Shaping a minibinder for Vibrio DNA polymerase III subunit psi

The surface our binder covers runs from the N-terminal helix of the target, along an extended loop, to a hydrophobic strand with a short polar helix beside it. The target is the psi subunit of DNA polymerase III from Vibrio, and the binder has 66 residues arranged as two helices joined by a loop. Every structure and every effect on binding described here is predicted by computation, not measured.

Here is the target sequence: MSNASFLQEMQIDQWQLRHPERLEGVSVATVALPEQCRLLLLSPVQPNQEEVAFLTKVLGSFSLTIDDAFFLSPEHLNRVELTHAEWVWFCQCPPSELEDVKVLHSPALSLVESETEHKRALWKQIKSYE

And here is the starting binder: SRKERRRRAKRLLRILEKEEKELLEEIEEYKKQGKFSIGSPGEEVMDELMEVNKQFILVRTFLILN

Modelled complex:
């Protein structure tokens, strides 16, 4: 029997999974992002090859490379440590306030790539930190 | 039965703990290799760790409540 099938048999409420802090003894380790991870991209959708190419171009405009960036689903933000990150980019998700990082927000990468207005809005945010 | 479900849950928990340790070791190795960026092997291992952690929470929650 697969692990996924067994988990379904247990019929655990999804609400309880979203609030693990309410259950004593239920915790998971956080993962520290490496020093080379200068930018964290938060998006509910993993970027495809075309979006990665666009992202590479955007990162280059403020002296980063794709090797300086890490992708994460926003639901997992609380499972990583941002001790070395300089930028957090909320893409296609609501931004939040974070200490000691520069915050960017935008719609989906494909919309930023295709629409000049979104490119200008993103650029304005980047320049505001200069 | 409840006793059988608890026994299976405890077995699964041990499996998940082992998988978590192995994935954390892989993550550290990919960090050392500079393979922890967008589109890298480290990205996939992180995704696997997040799934294991979800299952760990689910199984642990079941054992606490039952």

Each variant is made from the working design, the best so far, and compared with it. Mutations are always in the binder.

We begin with A9F+M46I. Ala9, in the binder's first helix, rests against target Phe6, while Met46, in the second, lies on target Val31 and Phe70. The pair is predicted to be severely damaging. No reliable binding arrangement emerges. A bulky ring may crowd Phe6, or branched isoleucine may fit poorly where flexible methionine sits, but we cannot separate the two effects.

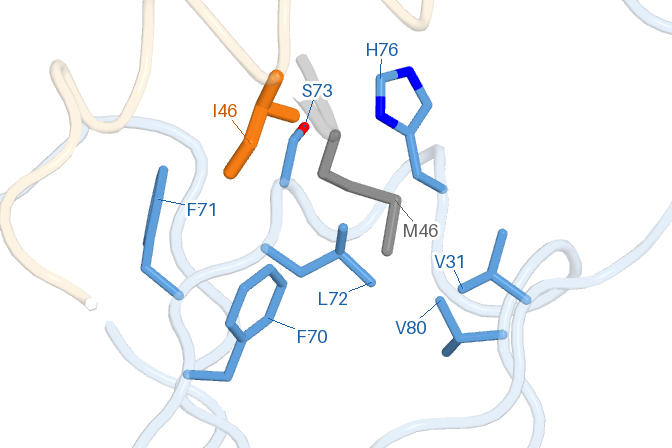
M46I, overlaid on the earlier pose, with the old side chain gray, the new one orange, and target residues including Val31 and Phe70 blue. In every panel, a dashed line is a polar contact in that particular model; the text counts only contacts that most of the models share.

Next comes T61V, in the second helix, where the threonine touches target Leu23. This variant ranks far lower, and the binder can no longer be placed with confidence. Valine has nearly the shape of threonine, so the hydroxyl may matter, although the contacts show no hydrogen bond to the target that would explain it.

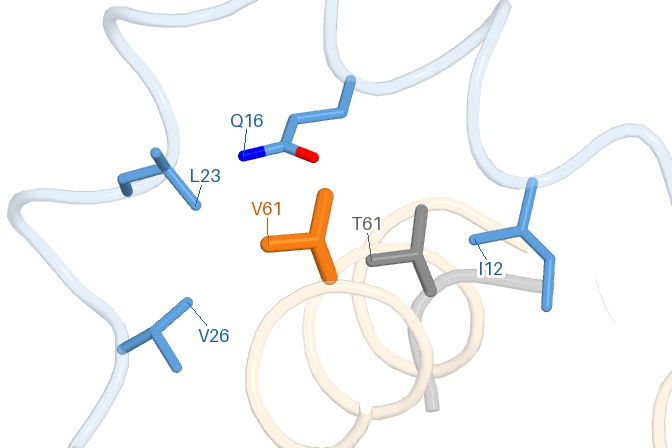
T61V among target Ile12, Gln16, Leu23 and Val26.

T61Q gives that same neighbor of target Leu23 a longer polar side chain. It is predicted to be very harmful, again leaving the placement uncertain. Polarity alone is therefore not enough, and the site may need threonine's combination of small size and a hydroxyl.

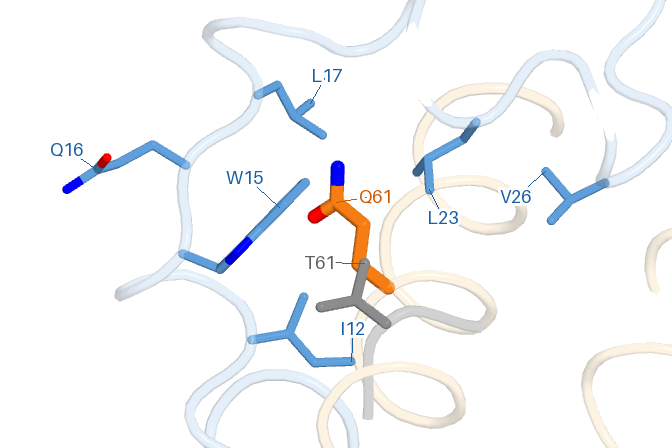
T61Q near target Trp15, Gln16, Leu17 and Leu23.

With K31R we move to the first helix, where the lysine hydrogen bonds to the backbone of target Ala32 and leans on target Pro34. The variant ranks much lower. There is no dependable complex to inspect, but since the charge is preserved, arginine's broader tip may be a poor geometric match for this loop.

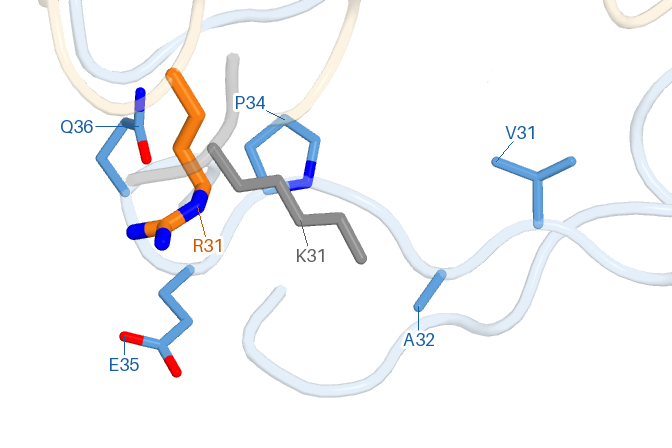
K31R beside target Val31, Ala32 and Pro34.

Now take E43Q. The glutamate, early in the second helix, hydrogen bonds to target Gln46 and touches target Phe71. The mutation is predicted to be strongly advantageous, and it enters the working design. Gln43 trades the old hydrogen bond for one to the backbone of Phe71, and lies against both that residue and target Phe70. Elsewhere, binder Ile57 loses contact with target Pro20. An amide can donate a hydrogen bond and is easier to bury than a carboxylate, which probably suits this aromatic strand.

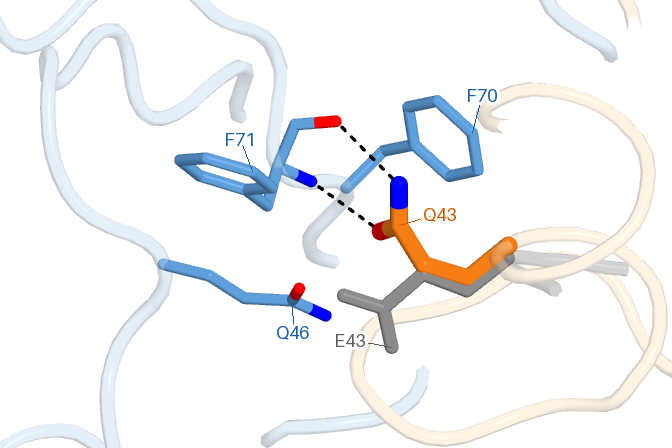
E43Q with target Gln46, Phe70 and Phe71.

L58E+L65K puts charges in place of two leucines in the second helix. Leu58 contacts target Leu7, Ile12 and Leu17, and Leu65 contacts target Arg22. The pair is predicted to be tolerated, with no gain, so it is not kept. Glu58 retains only Ile12, and Lys65 grazes target Trp15. The contacts do not explain why losing this much hydrophobic packing costs so little.

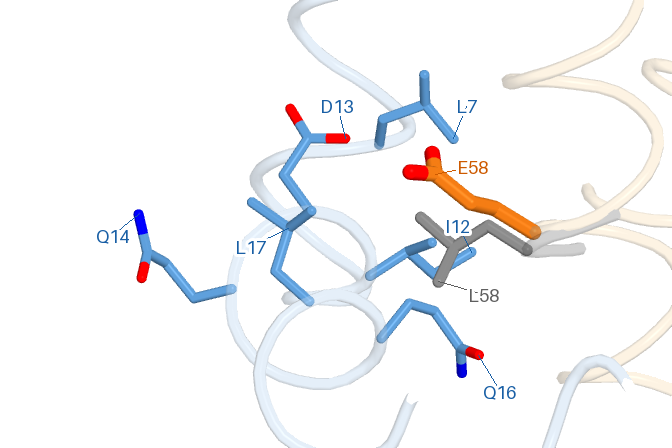
L58E amid target residues including Leu7, Ile12 and Leu17.

F36Y adds a hydroxyl to a ring in the binder's loop that sits against target Pro34 and Phe70. The prediction is that this is highly damaging. Tyr36 keeps both partners and adds packing and a backbone hydrogen bond with target Gln36, and other new contacts appear. However, binder Lys31 lets go of target Ala32 and Pro34, and binder Asn53 leaves target Val28. Accommodating the hydroxyl may shift the binder at a cost the new contacts cannot repay.

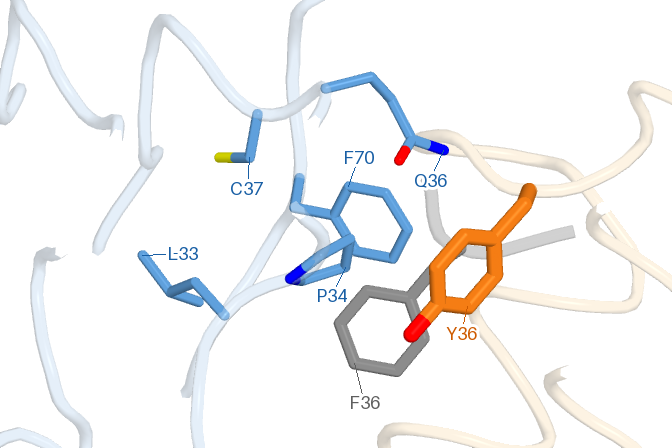
F36Y next to target Pro34, Gln36 and Phe70.

In M50D+I64W, the methionine being replaced lies against target His76 and Arg79, while the isoleucine only brushes target Val26. This variant ranks far below the working design and yields no trustworthy complex. Aspartate might seem a natural partner for arginine, but it gives up methionine's long nonpolar reach. That loss, the bulk of tryptophan, or both could be responsible.

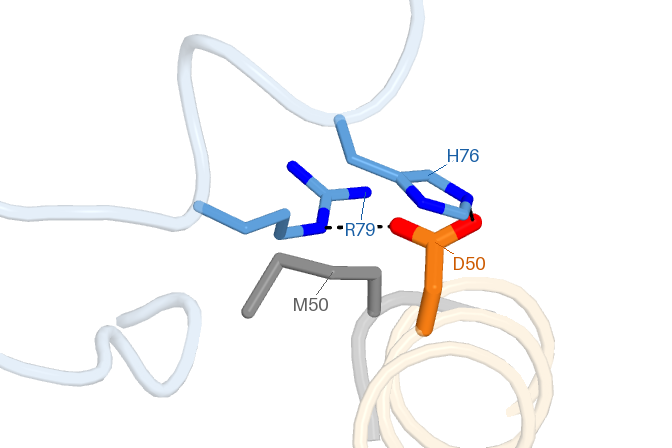
M50D facing target His76 and Arg79.

D47N+F56I also alters the second helix. Asp47 is only just in contact with target Gln46, and Phe56 covers target Val28. The variant ranks higher, and both mutations are carried forward. Asn47 now hydrogen bonds to Gln46, while Ile56 still meets Val28. Binder Arg60 gains a hydrogen bond to the backbone of target Ser27, and binder Leu58 parts from target Ile12. The new hydrogen bonds plausibly help, though neither mutation is tested alone.

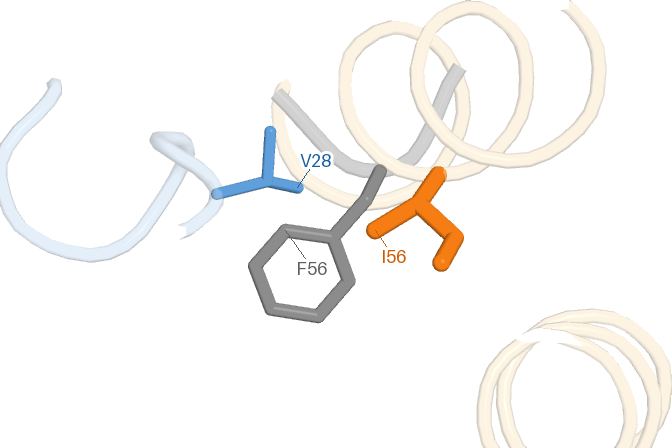
F56I against target Val28.

R5H changes an arginine near the binder's N terminus that makes glancing contact with target Met10. It is predicted to be harmless but no better, and the working design stands. His5 only skims target Phe6 and Glu9, which suggests a peripheral position that contributes little.

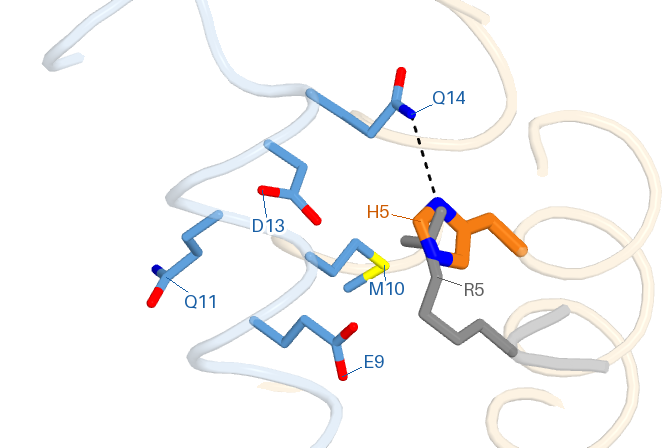
R5H near target Glu9, Met10 and Gln11.

K54D reverses a charge in the second helix, where the lysine forms a salt bridge with target Glu75. The reversal is predicted to be helpful, and it joins the working design. Asp54 forms a salt bridge with target Arg79, and both touches and hydrogen bonds to target His76. These gains apparently outweigh having the like charge of Glu75 nearby. Binder Met50 also adds a backbone hydrogen bond with Arg79, and binder Leu58 reaches target Met10. On a patch of mixed charge, an existing salt bridge need not be the best one available.

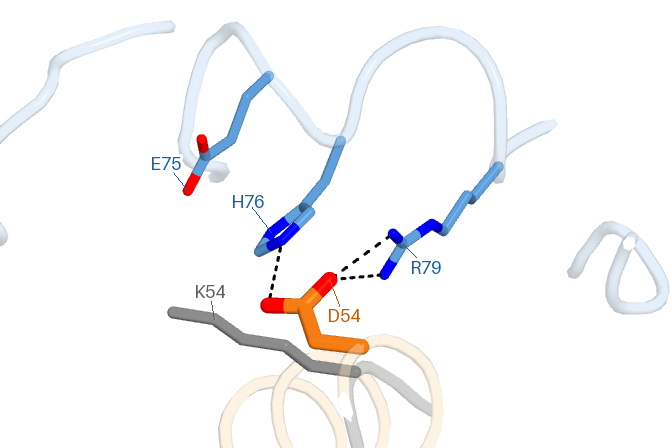
K54D with target Glu75, His76 and Arg79.

Consider F36M+N47H. Phe36 rests on target Pro34 and Phe70, and Asn47 has its hydrogen bond to target Gln46. Together the mutations rank much lower. Met36 holds Pro34 but loses Phe70, while His47 turns to target Phe71, touching it and bonding to its backbone. Binder Lys31 again loses its contacts, and binder Arg8 loses a hydrogen bond to target Ser2. The resemblance to F36Y points toward position 36, although the histidine may share the blame.

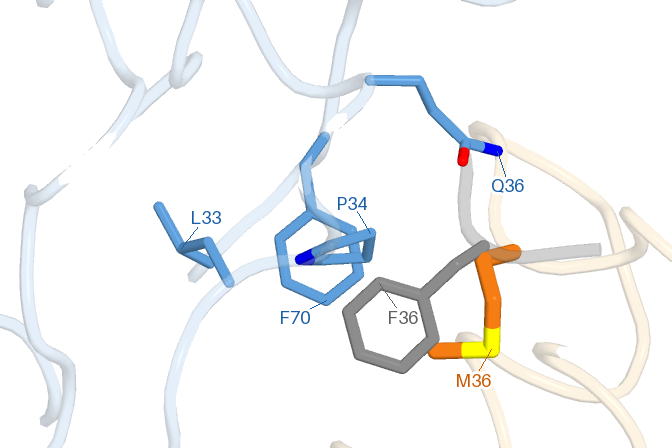
F36M beside target Leu33, Pro34, Gln36 and Phe70.

I38S+R60Q combines a loop mutation with one in the second helix. Ile38 nestles among target Ile66, Ala69, Phe70 and Phe71, with a backbone-to-backbone hydrogen bond to Ala69. Arg60 touches target Val26 and bonds to the backbone of target Ser27. This combination is predicted to be very harmful. Gln60 preserves both of the arginine's interactions, but Ser38 touches only target Asp67. The likelier cause is thus the loss of isoleucine as a hydrophobic anchor, along with its backbone pairing.

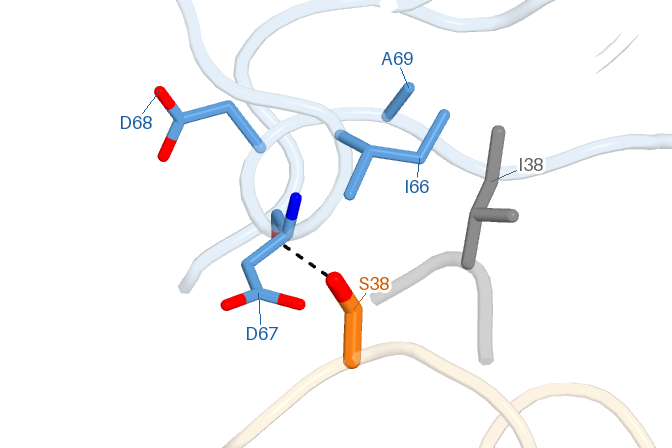
I38S, with the old binder overlaid on the new pose, near target Ile66, Asp67 and Ala69.

F36G+I64L removes the ring that meets target Pro34 and Phe70, and reshapes the side chain lying on target Val26. The result ranks far lower. Gly36 scarcely reaches Phe70, whereas Leu64 keeps Val26 and adds target Gly25. Glycine probably sacrifices packing and loosens the loop. Although this pair does not isolate it, all three replacements of Phe36 are consistent with a close fit for phenylalanine.

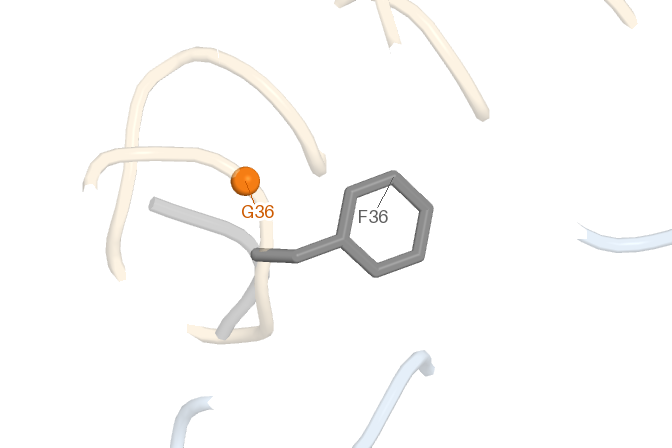
F36G, with the old binder overlaid on the new pose and no target residue close enough to draw.

V45A trims a residue of the second helix that has no lasting contact with the target. The ranking is essentially unchanged, so valine stays. Ala45 has no steady partner either, which is presumably why the smaller side chain makes little difference.

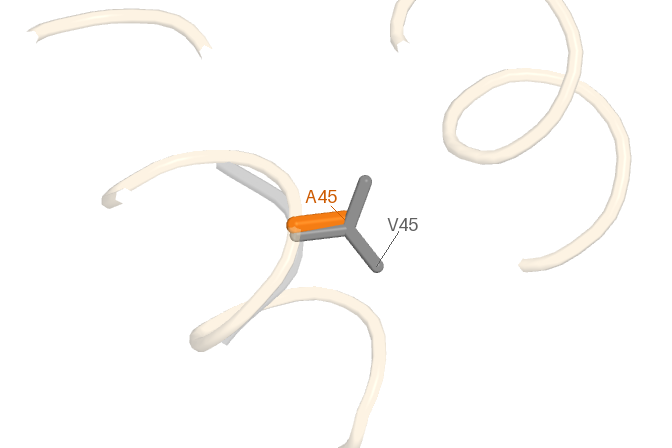
V45A, with no target residue near enough to show.

In V59A+I64K, the valine starts out against target Met10 and the isoleucine against target Val26. The pair is predicted to be tolerated, without benefit, and is not adopted. Ala59 keeps only a faint contact with Met10, and Lys64 hydrogen bonds to the backbone of target Glu24. Either the original contacts matter little, or the new bond offsets their loss.

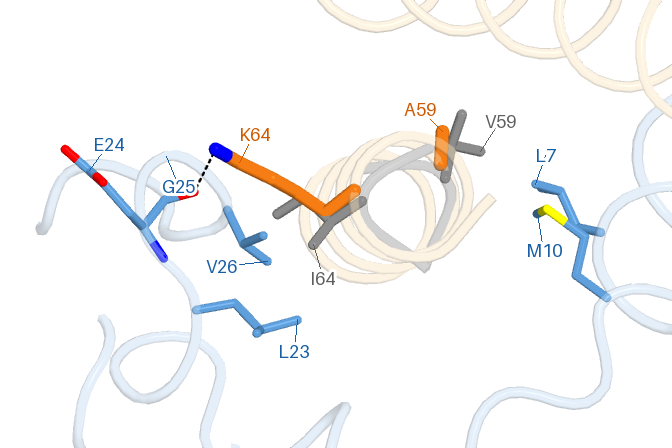
V59A+I64K with target residues including Met10, Glu24 and Val26.

The best design overall carries E43Q+D47N+K54D+F56I. It ranks far higher than the start, and its interface is predicted with confidence.

Here is its sequence: SRKERRRRAKRLLRILEKEEKELLEEIEEYKKQGKFSIGSPGQEVMNELMEVNDQIILVRTFLILN

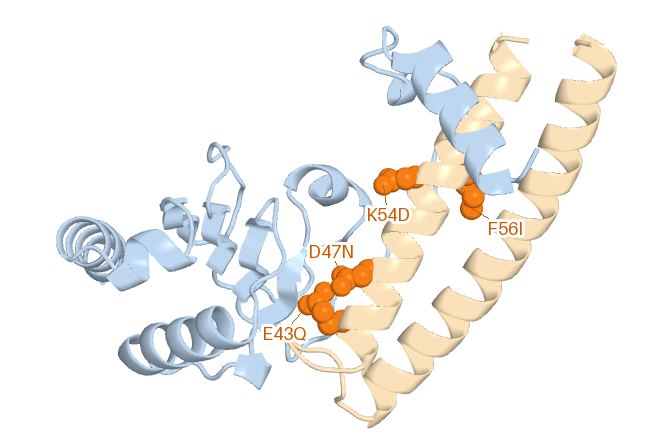
The whole final complex, with the target pale blue, the binder pale orange, and the side chains that differ from the start as orange spheres.

So what does this target want from a binder? The predictions favor a hydrophobic grip on its strand, with binder Phe36 against target Pro34 and Phe70, and binder Ile38 tucked in and paired with the backbone of target Ala69. Beside that grip, they favor a neutral amide at binder position 43, bonded to the backbone of target Phe71, and an aspartate at binder position 54, facing target His76 and Arg79. Binder Asn47 and Ile56 are favored as a pair.

They also favor keeping the binder's Lys31 and Thr61 and, on the weaker evidence of paired mutations, its small Ala9 and flexible Met46 and Met50. Binder positions 5, 45, 58, 59, 64 and 65 each accept at least one substitution with little predicted effect. What they argue against is stripping the loop of its large hydrophobic side chains, or assuming that a conservative swap is safe: K31R, F36Y and T61V all look mild, and each is predicted to be highly damaging.